User: A tyrosine on one of the target's helices lies against two phenylalanines of a designed 76-residue minibinder. The target is the control of competence regulator ComK, YlbF/YmcA, from Bacillota, possibly a single domain of it.

Target sequence: MDINKKALELANSIKSSDEFKLMKKSKSQLDKNKNLKRQLDNYIDKKNKLYSNNRIEDASSKLVELNKEYQEFFNLPLVSSYMKSTRDFNNLMEKVYKSIEKELLK

Starting binder: DDFIDALIDLLEEIAKEILKALFGDKTDKIADKFFKDIKEEIKKDDKLSPEEKVEKLFPLFKKYFMIILSIFFSSN

A model of the two together, with the target as the first chain:
């Protein structure tokens, strides 16, 4: 049995999920608005720099201030909808990894 | 330790396939940094049993994977 092949099959199953598909659809709708896309890309770039240039604990603390700067952006309907879809996908991934952990510790 | 290395490699491969599908190669550098940090953290304490290493590995891996997703999805 090839473990790498099974890992790829799991990844493909995750990509077929409703959560993954909704997240991609929500991102595509957001990307059609050039101003929203630009603001999201700027936010992503700033977060990436925080975690790339700092220890995780320090970056997490600085993220609080960054999120205050973007608070009104997060309330926009298309952005809020996208953020919800990312949280739903993150919840799916948490369940997947927890299930693997549970079976290994049985 | 061969089991732990294989498990870390499996989790990393799953994570990289998902990240590639979502973001292409944009996450490669930070993902490589985080997975290297995970491996070093787990192997640092040679007194841990294999079961204790697995119990430590999954919360740490989930934390770092969720940070990567948070960065590139922009979720709070």
């Amino acid at each position: 049995m090839d473990i790498n092949k099974k890992a790829l099959e799991l990844a493909n199953s995750i990509k077929s999920s409703d959560e993954f598909k909704l997240m991609k659809k929500s991102k595509s709708q957001l990307d059609k608005n050039k101003n929203l896309k630009r603001q999201l890309d700027n936010y992503i770039d700033k977060k990436n720099k925080l975690y790339s240039n700092n220890r995780i604990e320090d970056a997490s603390s600085k993220l609080v201030e960054l999120n205050k700067e973007y608070q009104e952006f997060f309330n926009l309907p298309l952005v809020s909808s996208y953020m919800k879809s990312t949280r739903d996908f993150n919840n799916l991934m948490e369940k997947v990894y927890k299930s693997i952990e549970k079976e290994l510790l049985k | 330790d061969d089991f732990i290395d294989a498990l870390i490699d499996l989790l990393e491969e799953i994570a990289k396939e998902i990240l590639k599908a979502l973001f292409g190669d944009k996450t490669d550098k930070i993902a490589d940094k985080f997975f290297k940090d995970i491996k070093e953290e787990i192997k640092k304490d040679d007194k841990l049993s294999p079961e204790e290493k697995v119990e430590k590995l999954f919360p740490l891996f989930k934390k770092y994977f969720m940070i990567i997703l948070s960065i590139f999805f922009s979720s709070n």

How should I read the effect of a mutation?

Model: Every structure and outcome here is a computer prediction, and none is a measurement. Each step is compared with the reference, meaning the best design so far, beginning with your starting binder.

User: What does p.Phe61Val do in the binder's third helix?

Model: It is expected to leave binding about the same. Valine still rests against the target's Tyr97, as phenylalanine does, although binder Ile18 loses touch with target Ala11. A smaller nonpolar side chain seems sufficient here. The reference keeps Phe61.

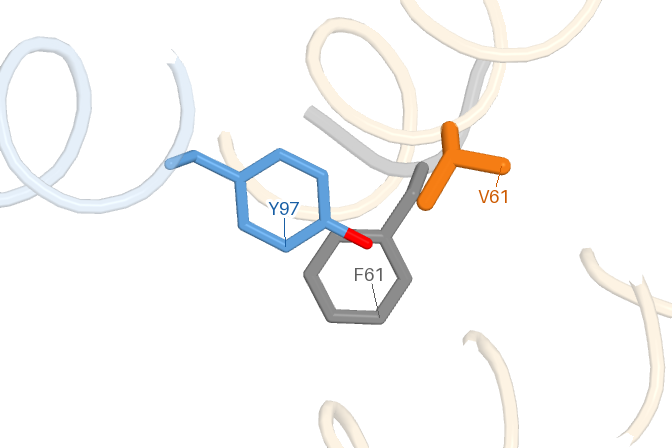
The p.Phe61Val mutation beside target Tyr97, with the old side chain gray, the new one orange and target residues blue. Throughout, dashed lines are the polar contacts of just the one model drawn; the discussion ignores those that don't recur across predictions.

User: And p.Glu51Ala, earlier in that helix?

Model: No real change is expected. Neither side chain holds a steady contact with the target, which may be why the charge is dispensable. Elsewhere, binder Ile18 reaches target Met93, while binder Phe73 loses a backbone hydrogen bond to target Tyr82. Glu51 stays.

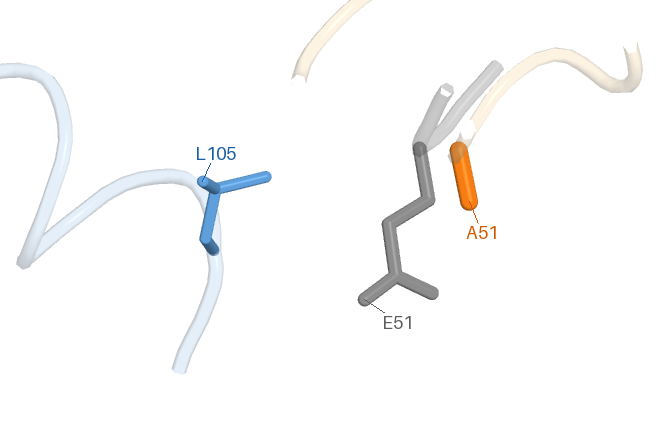
The p.Glu51Ala mutation, shown with target Leu105.

User: What about p.Phe3Met in the first helix?

Model: This is also expected to be neutral, so the reference stands. One hydrophobic residue replaces another, and neither engages the target consistently at this stage.

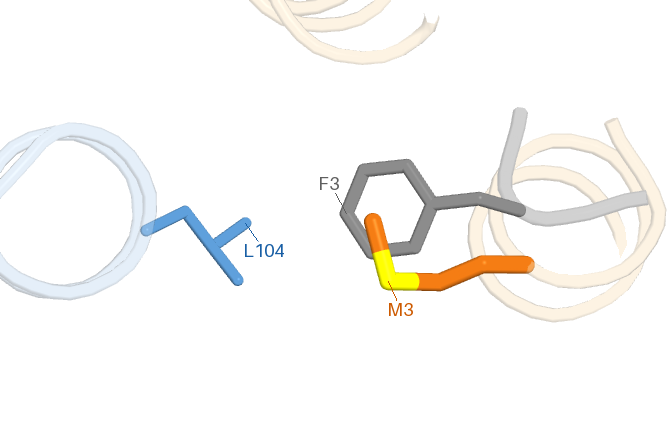
The p.Phe3Met mutation, shown with target Leu104.

User: How does p.Ile30Asp fare in the second helix?

Model: It is expected to hurt, and is dropped. Isoleucine lies against the target's Tyr51, and a charged carboxylate is probably a poor substitute beside that ring. The mutant's placement on the target is too uncertain to say what aspartate touches.

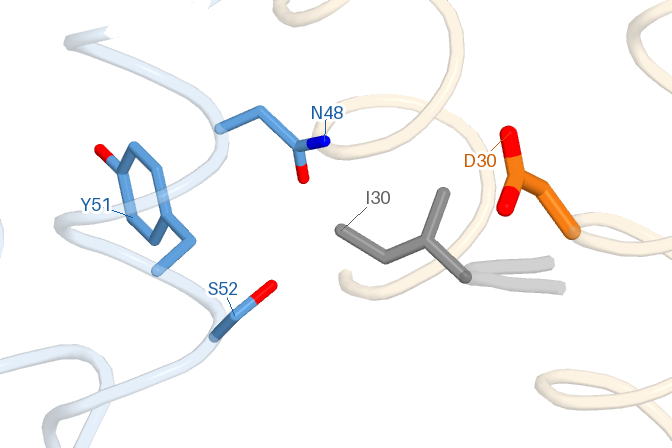
The p.Ile30Asp mutation with target Asn48, Tyr51 and Ser52.

User: What happens with p.Asn76Met, at the tip of the binder's tail?

Model: The mutant is expected to be neither a stronger nor a weaker binder. Asparagine touches the target's Phe74, whereas methionine settles against target Phe20 and Met23. The end of the chain apparently trades one nonpolar patch for another without benefit, so Asn76 stays.

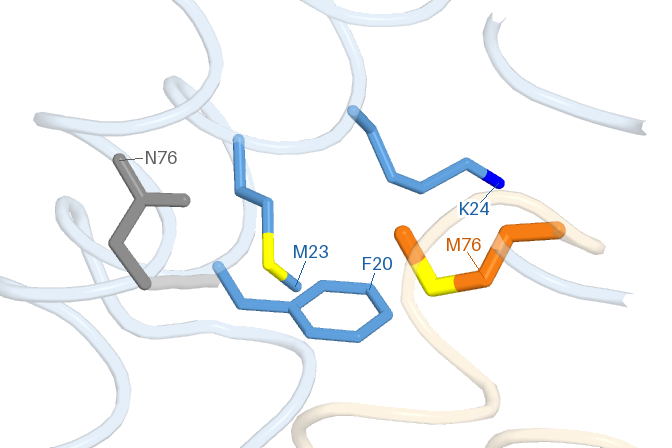
The p.Asn76Met mutation with target Phe20, Met23 and Lys24, the old binder overlaid on the new pose.

User: And p.Ser74Pro, in the same tail loop?

Model: This is expected to help, and it becomes the reference. Serine touches the target's Leu40, Tyr43 and Ile44; proline keeps the first two and exchanges Ile44 for Tyr82 and Met83. Its compact, nonpolar ring plausibly suits these neighbors better than a hydroxyl does, and may stiffen the loop.

Contacts shift farther away too. Binder Glu17 gains a salt bridge to target Lys15, and binder Ala21 meets target Phe20 and Lys24. Binder Glu13 leaves target Asn4, and binder Ser70 and Ile71 each give up a contact with target Lys47. The effect may therefore not be purely local.

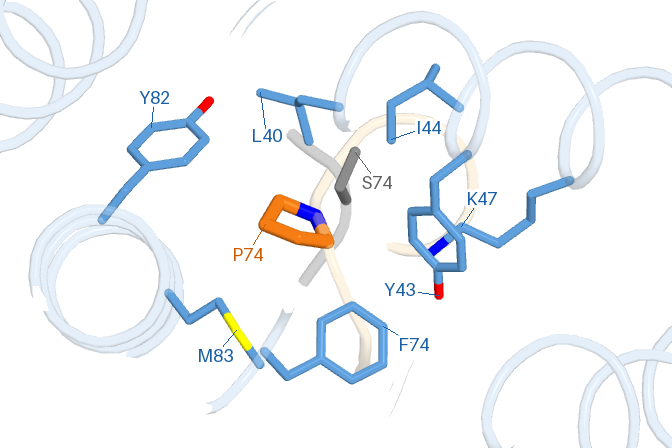
The p.Ser74Pro mutation among target Leu40, Tyr43, Ile44, Tyr82 and Met83.

User: What does p.Glu13Ile do in the first helix?

Model: The result is expected to be a stronger binder, so the reference now carries Ile13 and Pro74. Glutamate touches only the target's Ala7, while isoleucine spans Asn4, Ala7 and Leu8. A hydrophobic side chain likely covers this largely nonpolar surface better than a charged one. Binder Met66 also picks up target Asn90.

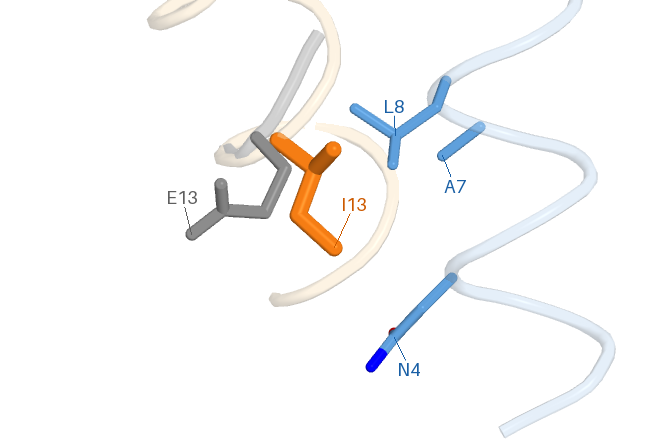
The p.Glu13Ile mutation with target Asn4, Ala7 and Leu8.

User: How about p.Pro74Phe, back in the tail?

Model: It is expected to hurt a great deal. Phenylalanine keeps proline's contacts with the target's Leu40, Tyr82 and Met83, and adds target Tyr43, Ile44, Phe73 and Phe74. However, the binder's own Phe73 loses its backbone hydrogen bond to target Lys47 and its contact with Asn90, and binder Leu22 comes away from target Phe89. The bulky ring may gain its contacts by displacing its neighbors. Pro74 remains.

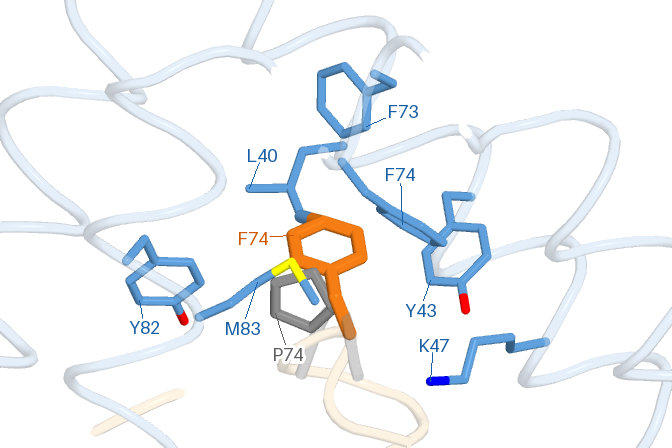
The p.Pro74Phe mutation among target Leu40, Tyr43, Phe73, Phe74, Tyr82 and Met83.

User: What is the outlook for p.Leu10Arg, in the first helix?

Model: A much weaker binder is expected, and the mutation is discarded. Leucine sits against the target's Ile3 and Ala7. Arginine keeps Ile3 and hydrogen-bonds to Asn4 but loses Ala7, while binder Leu11 parts from target Tyr97. New contacts from binder Lys62 to target Tyr97 and binder Ile71 to target Lys47 do not compensate. The likely cost is putting a long, charged side chain into a hydrophobic contact.

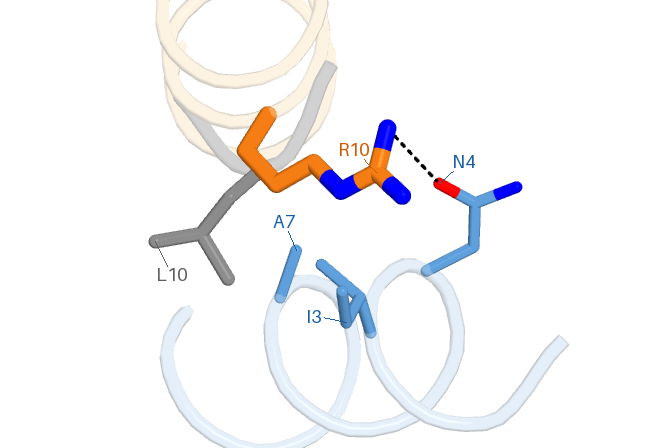
The p.Leu10Arg mutation with target Ile3, Asn4 and Ala7.

User: And p.Lys63Gln, in the third helix?

Model: It is expected neither to help nor to hurt. Lysine only grazes the target's Glu57, and glutamine has no lasting partner, so those opposite charges seem to contribute little. The reference keeps lysine.

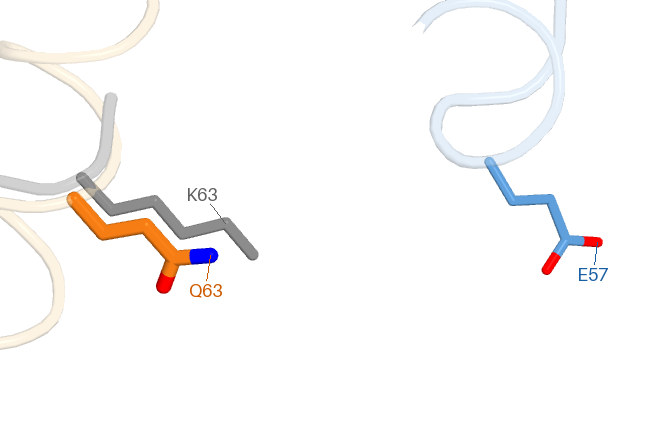
The p.Lys63Gln mutation, shown with target Glu57.

User: What does p.Ile13Met change in the first helix?

Model: Binding is expected to hold about level, and Ile13 stays. Methionine retains the target's Asn4 and Ala7 but misses Leu8. This suggests that the gain over glutamate comes from hydrophobic character more than from isoleucine's exact shape or its reach to Leu8.

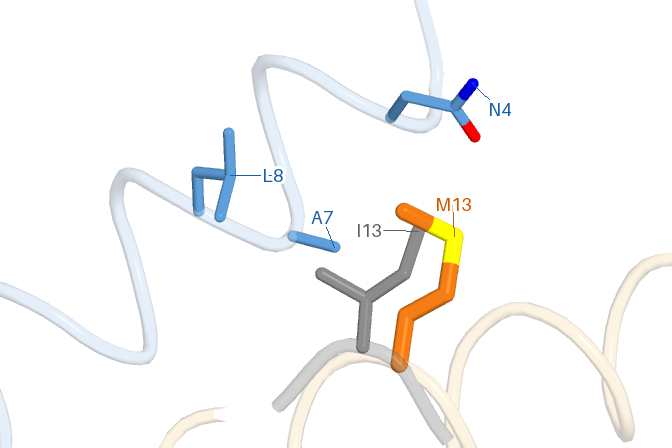
The p.Ile13Met mutation with target Asn4, Ala7 and Leu8.

User: What about p.Leu10Asn, one turn earlier?

Model: That mutant is expected to be a weaker binder, so leucine is retained. Asparagine touches the target's Ile3 but, like arginine, loses Ala7. Since a small neutral amide and a large cation both fall short, the position appears to need a nonpolar side chain covering both residues.

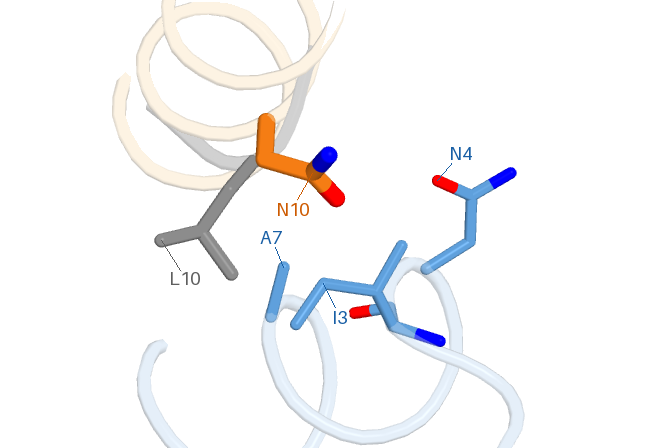
The p.Leu10Asn mutation with target Ile3, Asn4 and Ala7.

User: How does p.Phe65Leu do in the third helix?

Model: No appreciable difference is expected. Phenylalanine touches the target's Met93 and Tyr97, while leucine keeps only Tyr97. As at binder position 61, an aromatic ring seems optional if a hydrophobic group still meets the tyrosine. The reference is unchanged.

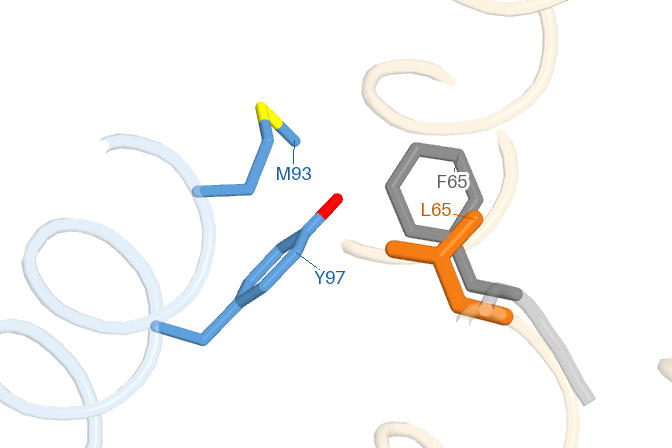
The p.Phe65Leu mutation with target Met93 and Tyr97.

User: And p.Leu69Ala, a turn farther along?

Model: It is expected to hurt badly, so Leu69 stays. Direct contacts do not explain this, since both side chains merely brush the target's Asn90. Binder Leu22 does lose target Phe89, so Leu69 might support the binder's own fold and hold other residues in place.

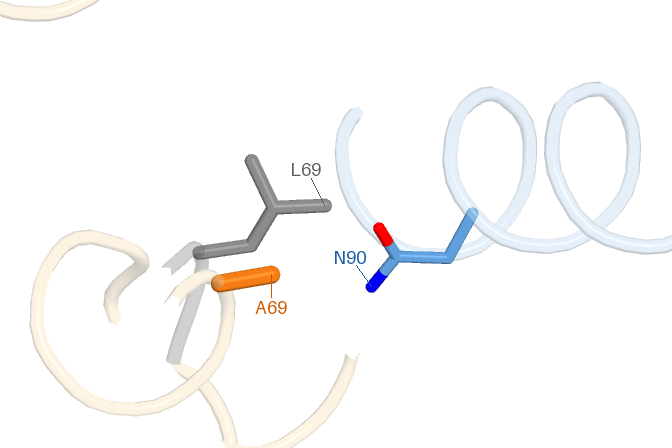
The p.Leu69Ala mutation, shown with target Asn90.

User: What comes of p.Phe58Pro, in the same helix?

Model: The mutant is expected to be a far weaker binder and is set aside. Phenylalanine nestles among the target's Tyr97, Ile100, Glu101 and Leu104. Proline is left with Glu101 and a backbone hydrogen bond to Tyr97. Binder Ile13, Ile18 and Glu55 also lose target Leu8, Ala11 and Leu105, respectively. Proline removes a broad hydrophobic surface and tends to distort helices, and this step cannot separate the two effects.

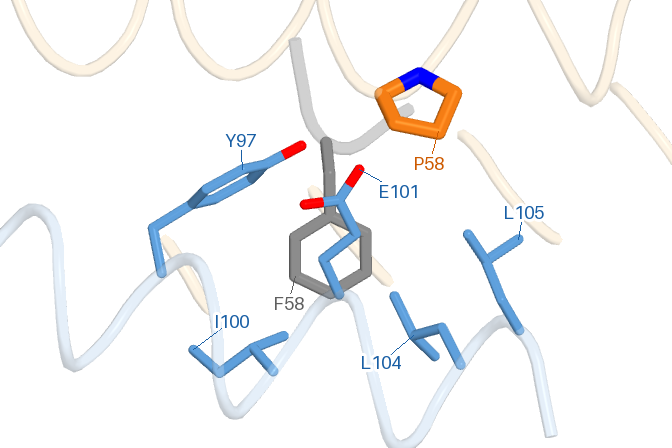
The p.Phe58Pro mutation with target Tyr97, Ile100, Glu101, Leu104 and Leu105.

User: What does p.Ser75Pro do in the tail loop?

Model: It is expected to help, and joins Ile13 and Pro74 in the reference. Serine makes a backbone hydrogen bond to the target's Tyr43; proline instead lies against target Tyr43, Phe74 and Met83. Binder Asn76 gains a hydrogen bond to target Thr86 and a contact with Arg87. Meanwhile, binder Phe34 and Tyr64 leave target Ile56, and binder Ile67 leaves target Tyr51. Adjacent prolines may hold the tail in a shape that fits this hydrophobic patch, outweighing those losses.

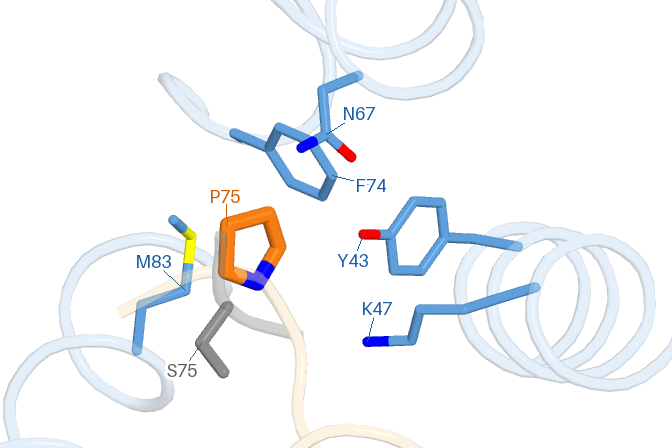
The p.Ser75Pro mutation with target Tyr43, Phe74 and Met83.

User: And p.Asn76Gln, next door?

Model: Binding is expected to be much the same, so Asn76 is kept. The longer glutamine gives up the hydrogen bond to the target's Thr86 and only skims Arg87 and Asn90, while binder Pro74 comes to touch Thr86. Together with the methionine result, this suggests a tolerant terminal position.

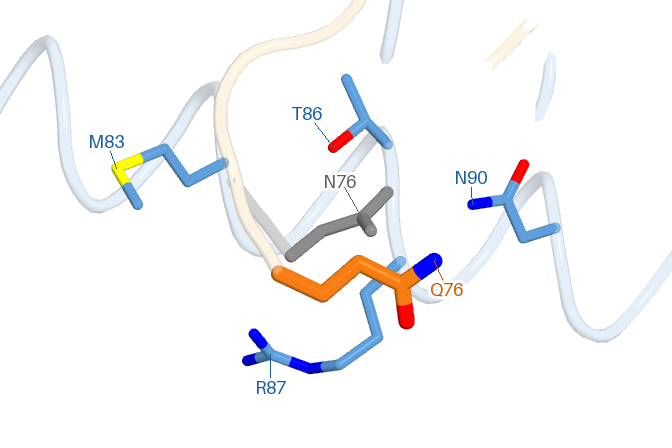
The p.Asn76Gln mutation with target Met83, Thr86, Arg87 and Asn90.

User: How does p.Glu17Ile fare in the first helix?

Model: A weaker binder is expected, and Glu17 remains. Both side chains touch the target's Leu8 and Ala11, but only glutamate forms a salt bridge with Lys15. Binder Ile13 also loses target Leu8, and new contacts from binder Phe34, Met66 and Ile71 do not make up the difference. The exchange that is favorable at position 13 probably costs a useful charge pair here.

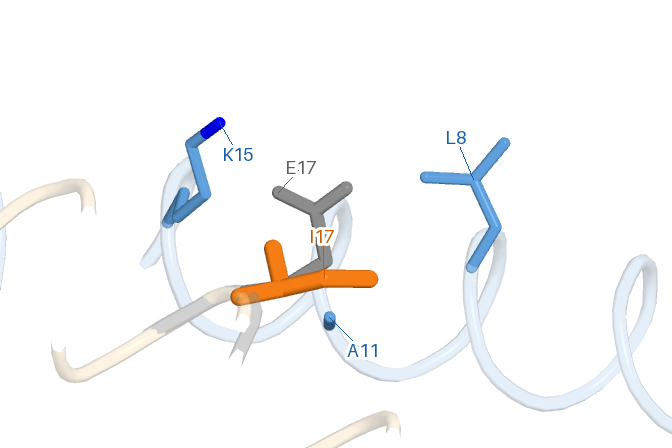
The p.Glu17Ile mutation with target Leu8, Ala11 and Lys15.

User: Which design comes out best overall?

Model: The one carrying p.Glu13Ile+p.Ser74Pro+p.Ser75Pro. It is expected to be a much stronger binder than the starting design, and its interface is predicted with confidence.

Final binder: DDFIDALIDLLEIIAKEILKALFGDKTDKIADKFFKDIKEEIKKDDKLSPEEKVEKLFPLFKKYFMIILSIFFPPN

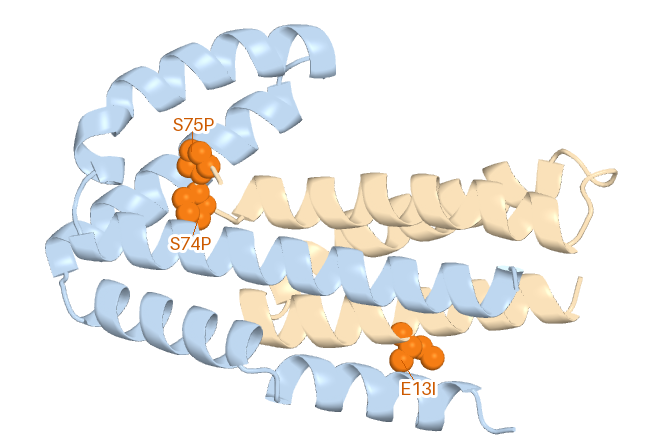
The final complex, with the target pale blue, the binder pale orange and side chains that differ from the start as orange spheres.

User: So what does this target want from a binder?

Model: The predictions favor broad hydrophobic contact from two helices and a compact tail. On the binder's first helix, they favor leucine at 10 against target Ile3 and Ala7, isoleucine or methionine at 13, and glutamate at 17 opposite target Lys15.

On the third helix, they favor keeping Phe58 against target Tyr97, Ile100, Glu101 and Leu104. Binder positions 61 and 65 also meet Tyr97, and each tolerates a smaller hydrophobic residue on its own. Binder Leu69 is worth preserving despite its slight contact, as is Ile30 in the second helix.

In the tail, prolines at 74 and 75 are favored against target Tyr43, Phe74, Tyr82 and Met83. Beside them, binder Phe73 contacts target Met23, Thr86 and Phe89, though no step tests it. Binder positions 3, 51, 63 and 76 accept the substitutions tried without gain.

The predictions argue against polar or charged residues at binder position 10, aspartate at 30, proline at 58, alanine at 69, a bulky aromatic at 74, and trading the salt bridge at 17 for a hydrophobic side chain.